User: I have a nanobody designed against a CinA C-terminal domain-containing protein from Actinomycetes.

Target: MLATKVVQQLSSRGETLAFCESLSAGLASATIAQVPGASAVLRGGLITYATDLKVALAHVPQELVDEYGVVSPETAVAMAKGTRWVCDATWAVSLTGVAGPDSQEGHPVGEVFIACAGPDGVGVIRAQHPNGQELLHGDRNEIRTQAVDRALELLLNCL

Starting nanobody: EVQLLESGGGEVQPGGSLRLSCAASGFTFSDYAMSWYRQAPGKQREWVSTIVSSGRTYYAESVKGRFTISRDNAKNTLYLQMSSLRAEDTAVYYCAKGFGPFIVNFRTAYDYWGQGTLVTVKP

Co-folded model of the target and the binder:
Amino acid sequence: MLATKVVQQLSSRGETLAFCESLSAGLASATIAQVPGASAVLRGGLITYATDLKVALAHVPQELVDEYGVVSPETAVAMAKGTRWVCDATWAVSLTGVAGPDSQEGHPVGEVFIACAGPDGVGVIRAQHPNGQELLHGDRNEIRTQAVDRALELLLNCL
Amino acid sequence: EVQLLESGGGEVQPGGSLRLSCAASGFTFSDYAMSWYRQAPGKQREWVSTIVSSGRTYYAESVKGRFTISRDNAKNTLYLQMSSLRAEDTAVYYCAKGFGPFIVNFRTAYDYWGQGTLVTVKP
């Protein structure tokens, strides 16, 4: 179970984690919280489902949202950096993208950007389906679950 | 098997320019994100720039406006044009292949690395 590995590795390192969640709306945080010992690791998170909350809560610059939109690698990076600072966590992971069924900002359903901010800097990916397809696919909740899985895998690759 | 071979390093005066190349083989070059990283003596390896499979480019703040990453998919070659070089740019520069088409500044998501080419900016 990915969440168990995340909690075990962060705990052994004495490090902490926070999430900034748009489309996943708390599912990443809840997935970590299911693991015994999560309280030593999980600092919390921000649910920035609405656009203005990305600015207000995660300190994403308004100019960045205006130029790149909320479904973008730039916004994902800013969400992770802002959340790392706000939550005082060693690591912060952000998720923003299109769960569907409708597209958003001209982005197709399944396009999800995930950023990880940590001690060595910040990086971002576009989430890829495990079968090799460039976008996530399925119904709304399948895409949200896949996005959380890609986020935890990305974090584990950082550790 | 994947191979990445960097070239173009050397000594340069401050304010000078160099162009690095990375010849790639053993994979479908156009399908993957490619990056340059650098490592100064006694320092951690740091991200410099990424070009994703679609051609979109990303830069570390310290090199924005001075460095330009590009790729030639017909020649399976990654480039880094460096200008306005400074002493702090002295490092071994590494070419890195990502595991997928869209990865920006995430060292552990780069599964193959070259041996590096040394750039020295004289004091």

How does it sit on the target?

Expert: The predictions don't settle on a placement. All structures and binding changes here are computed, not measured. Mutations are always in the binder, and numbering runs sequentially along each chain rather than by an antibody scheme.

User: So Arg56 in CDR2 and Pro101 in CDR3 have no known partners. Does Arg56Leu/Pro101Tyr lose or gain affinity relative to the start?

Expert: It loses predicted affinity. The mutant can't be placed reliably either, so contacts offer no explanation.

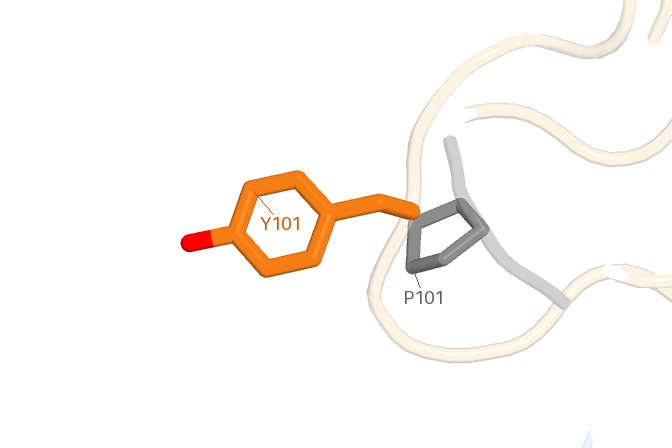
Pro101Tyr, with the old binder laid onto the new pose, shows the old side chain in gray and the new in orange; target residues, blue in close-ups, are too distant to draw. Only one of the repeated predictions is pictured each time, with dashes for its possible hydrogen bonds; some don't hold up in repeat predictions, and the text doesn't count them.

User: How is binding affected by Val104Tyr, in the same unplaced CDR3?

Expert: Negatively, the prediction says. The pose stays uncertain, as does the cause, and the start remains the running best.

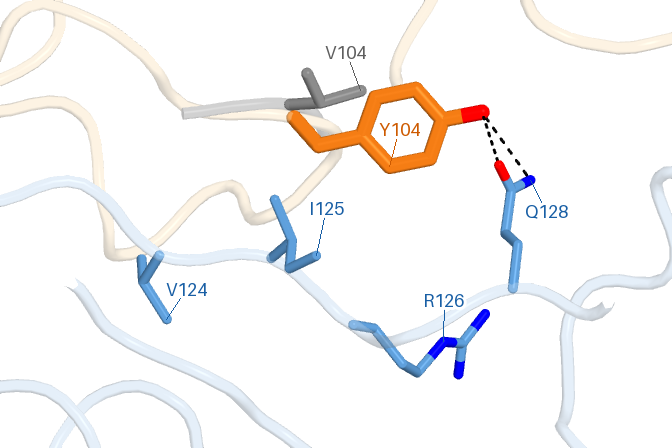
Val104Tyr, with the old binder laid onto the new pose, near target Val124, Ile125, Arg126 and Gln128.

User: If we make Ile103Val/Ala109Leu, at two more CDR3 positions with undefined contacts, do we lose affinity?

Expert: No, we are predicted to gain it, and this becomes the running best. A pose emerges, with Val103 grazing target Val124 and Leu109 resting against the target's helix at Leu154 and Asn157. Leucine may supply hydrophobic surface that alanine lacks, though the two mutations' effects can't be separated.

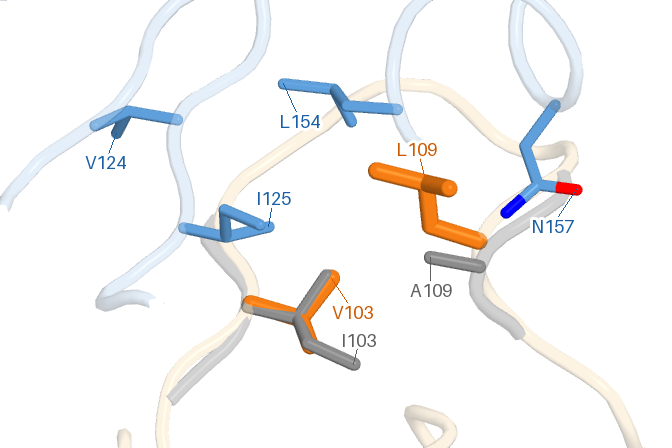
Ile103Val/Ala109Leu with target Val124, Ile125, Leu154 and Asn157.

User: Binder Ser53, in CDR2, has no consistent partner. Good or bad for binding: Ser53Asp?

Expert: Good, as modelled, and it carries forward. Asp53 forms a salt bridge with target Arg126, which presumably outweighs repulsion from nearby target Glu134.

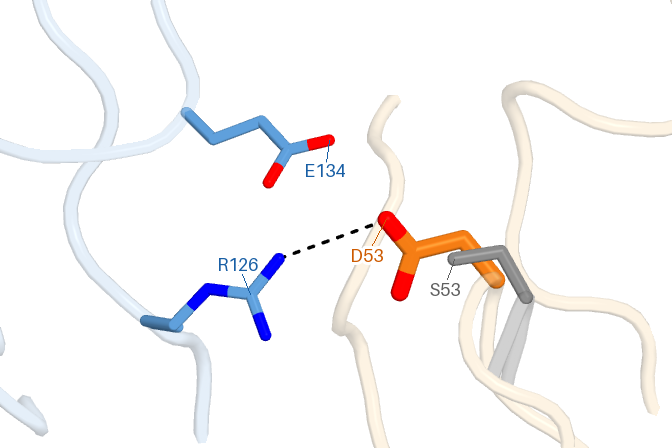
Ser53Asp with target Arg126 and Glu134.

User: Binder Val104 now lies against target Val124, their backbones hydrogen-bonded. Does Val104Tyr reduce the binder's hold in this setting?

Expert: Yes, the predicted hold is reduced, so valine stays. The pose becomes uncertain again. Compact, beta-branched valine probably suits pairing with this target strand better than a bulky ring does.

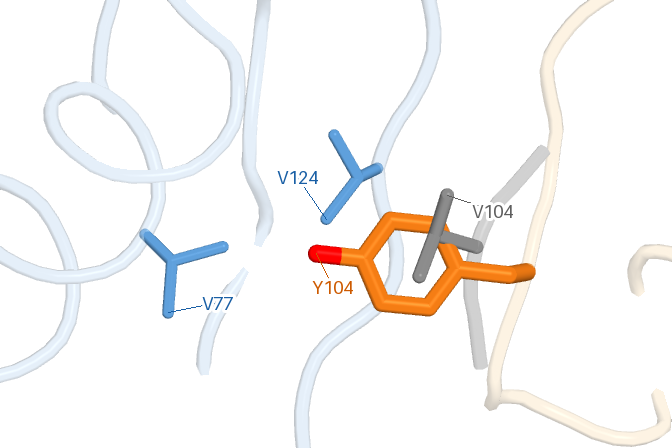
Val104Tyr with target Val77 and Val124.

User: In CDR3, Phe102 nestles among target Pro73, Phe113, Ile125 and Arg126, bonding backbone to backbone with that arginine. Binder Asn105 hydrogen-bonds to target Val122's backbone. Does Phe102Val/Asn105Ser lose or gain affinity against the running best?

Expert: It loses a great deal of predicted affinity and has no dependable pose. Valine likely can't fill the ring's space, though serine may share the blame.

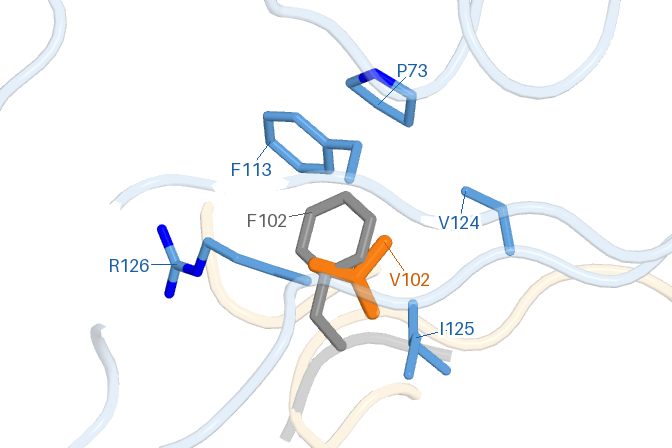
Phe102Val with target Pro73, Phe113, Val124, Ile125 and Arg126.

User: Tyr58, in CDR2, leans on target Pro73. How is binding affected by Tyr58Met?

Expert: It isn't, really, in the prediction. Methionine covers the same proline, suggesting that either side chain offers enough nonpolar surface. Binder Asn105 also settles against target Val122, but the running best is unchanged.

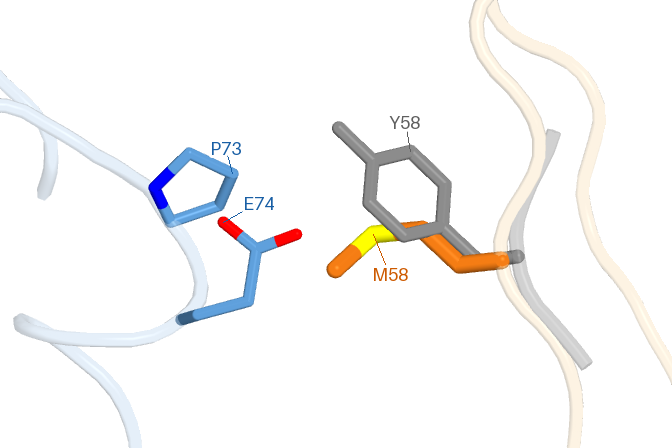
Tyr58Met with target Pro73 and Glu74.

User: Phe99, in CDR3, only brushes target Ile125 and Asn157, while binder Asn105 still bonds to target Val122's backbone. If we make Phe99Leu/Asn105Gly, do we lose affinity?

Expert: No, predicted affinity rises sharply, giving a new running best. Leu99 just skims target Asn157, and Gly105 lightly meets target Val122 and Gly123. The added contacts lie elsewhere: binder Thr108 gains hydrogen bonds to target Asn157 and binder Leu109 reaches target Ile125, although binder Phe106 leaves target Trp91. Glycine's backbone freedom may let the loop seat better, but Leu99 could contribute too.

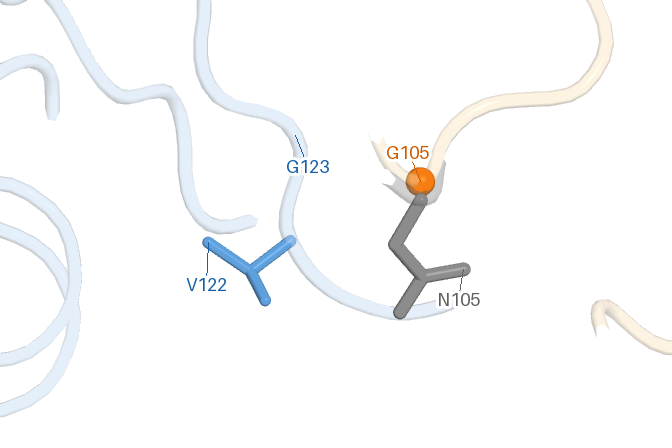
Asn105Gly with target Val122 and Gly123.

User: Further along CDR3, Phe106 sits against target Cys116, Gly121, Val122, Gly123 and Cys158. Binder Thr108 touches target Asn157 and hydrogen-bonds to its backbone and side chain. Good or bad for binding: Phe106Tyr/Thr108Ile?

Expert: Very bad, as predicted. Tyr106 keeps the packing and adds hydrogen bonds to the backbone of target Cys116, Gly118 and Gly121. Ile108 still touches the asparagine but no longer bonds to it. That loss, or the cost of burying tyrosine's hydroxyl, may outweigh the new bonds.

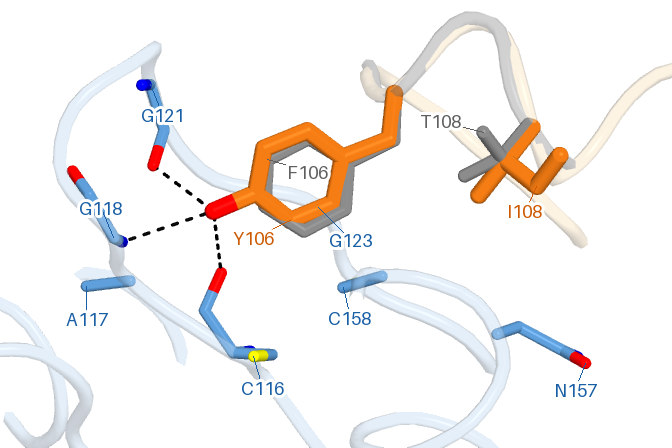
Phe106Tyr/Thr108Ile with target residues including Cys116, Gly118, Gly121 and Asn157.

User: Binder Phe102 still lies among target Pro73, Phe113, Ile125 and Arg126. Does Phe102Tyr loosen the hold?

Expert: Yes, the modelled hold weakens. Tyrosine keeps the backbone bond and most neighbours but loses target Ile125. The extra hydroxyl probably shifts the ring in this largely nonpolar site.

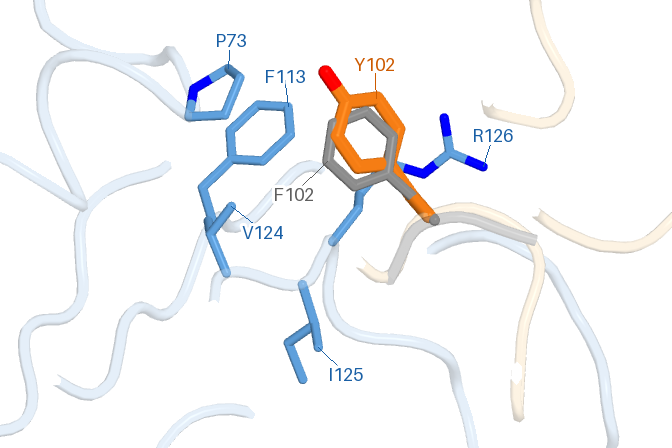
Phe102Tyr with target Pro73, Phe113, Val124, Ile125 and Arg126.

User: Binder Pro101 rests on target Gln128, and binder Phe106 occupies the patch around target Cys116 and Cys158. Does Pro101Ser/Phe106Thr lose or gain affinity?

Expert: It is predicted to lose heavily. Ser101 hydrogen-bonds to target Arg126, and Thr106 to the backbone of target Val122 and Gly123, but the old packing is gone. Binder Val103 also leaves target Ile125, and binder Thr108 loses bonds to target Asn157. The new polar contacts seem poor substitutes for buried nonpolar surface.

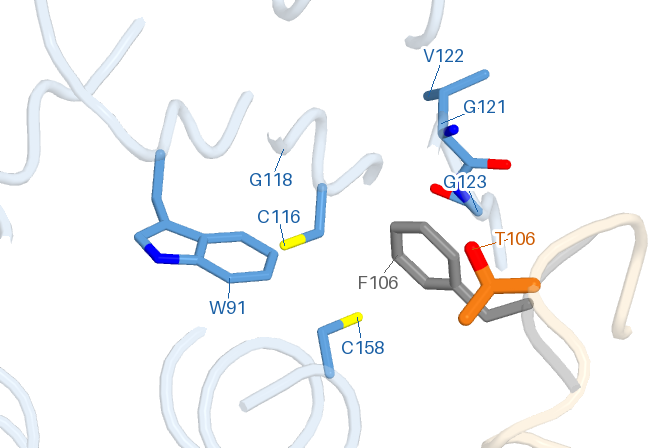
Phe106Thr with target residues including Cys116, Val122, Gly123 and Cys158.

User: With binder Phe102 in its site by target Phe113, and binder Gly105 skimming target Val122 and Gly123, how is binding affected by Phe102Gln/Gly105Tyr?

Expert: Very negatively, by prediction, and no clear pose remains. Losing the ring at 102, crowding the loop at 105, or both could be responsible.

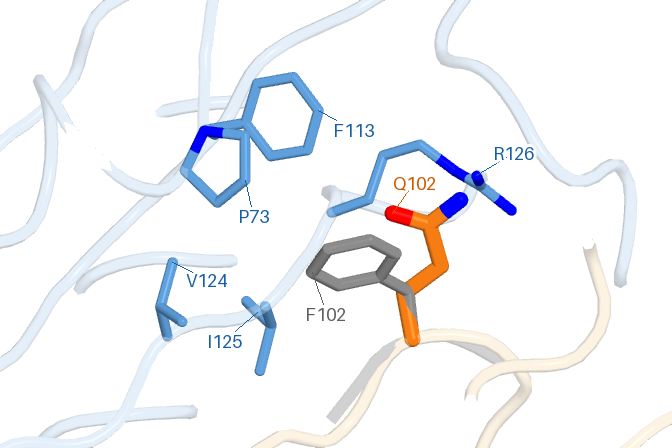
Phe102Gln, with the mutant laid onto the earlier pose, near target Pro73, Phe113, Ile125 and Arg126.

User: Binder Arg56 forms a salt bridge with target Glu74, while binder Gly105 makes only those light contacts. If we make Arg56Tyr/Gly105Ala, do we lose affinity?

Expert: Yes, computed affinity falls steeply. Tyr56 finds no lasting partner, and Ala105 grazes the same residues as glycine. Binder Asp53 is no longer close to target Glu134, but that doesn't compensate. The lost salt bridge is a plausible cause, and alanine may also constrain the loop.

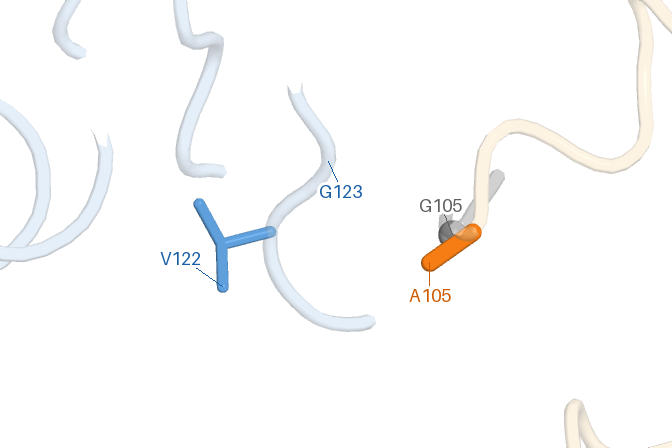
Gly105Ala with target Val122 and Gly123.

User: Binder Thr108 has its hydrogen-bond network with target Asn157. Good or bad for binding: Thr108Asn?

Expert: Bad, as modelled. Asn108 keeps only the bond to that residue's backbone, and binder Leu109 loses target Ile125. Threonine's shape and hydroxyl position appear to matter beyond polarity alone.

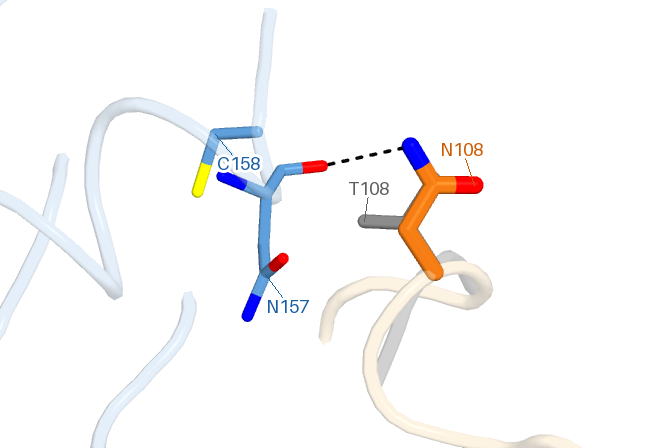
Thr108Asn with target Asn157 and Cys158.

User: Starting again with binder Phe106 by the target's cysteines and binder Thr108 on target Asn157, does Phe106Pro/Thr108Asn reduce the hold?

Expert: Yes, the predicted hold is greatly reduced. Pro106 reaches only target Val122 and Gly123, and the losses at binder positions 108 and 109 recur. The drop exceeds that of Thr108Asn alone, suggesting a further cost from removing the aromatic ring or stiffening the backbone.

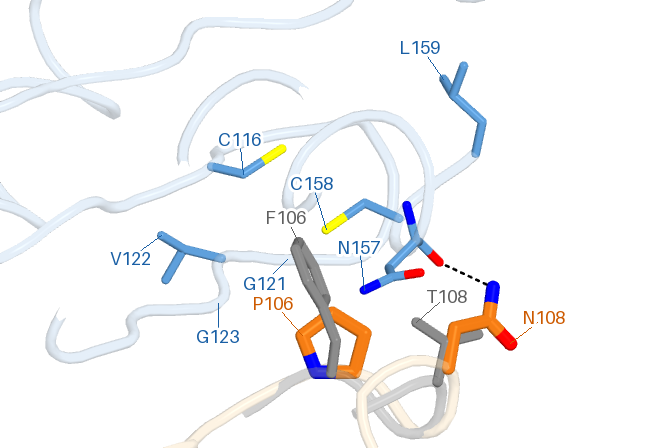
Phe106Pro/Thr108Asn with target residues including Cys116, Val122, Gly123 and Asn157.

User: Which design ranks best overall?

Expert: The one carrying Ser53Asp/Phe99Leu/Ile103Val/Asn105Gly/Ala109Leu. It has a confidently modelled interface and is predicted to bind far better than the start.

Its sequence: EVQLLESGGGEVQPGGSLRLSCAASGFTFSDYAMSWYRQAPGKQREWVSTIVDSGRTYYAESVKGRFTISRDNAKNTLYLQMSSLRAEDTAVYYCAKGLGPFVVGFRTLYDYWGQGTLVTVKP

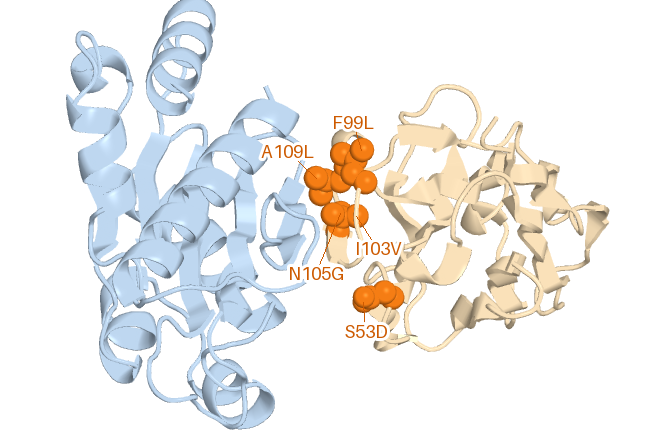
The whole final complex, with the target pale blue, the binder pale orange and side chains that differ from the start as orange spheres.

User: What does this target want from a binder?

Expert: The predictions favor a CDR3 that pairs its backbone with the target strand at Val124 and Arg126, using phenylalanine at binder position 102 and compact valine at 104. Binder Pro101, Val103, Phe106 and Leu109 add nonpolar packing, while Thr108 hydrogen-bonds to the target's helix at Asn157. Glycine looks best at binder position 105, though the evidence there, as at 106, comes from paired mutations.

In CDR2, they favor complementary charges, with Asp53 facing target Arg126 and probably Arg56 facing target Glu74, and either tyrosine or methionine at 58 over target Pro73. They argue against bulk at binder position 104, replacing Thr108, and making either interface phenylalanine smaller or more polar, even when new hydrogen bonds appear.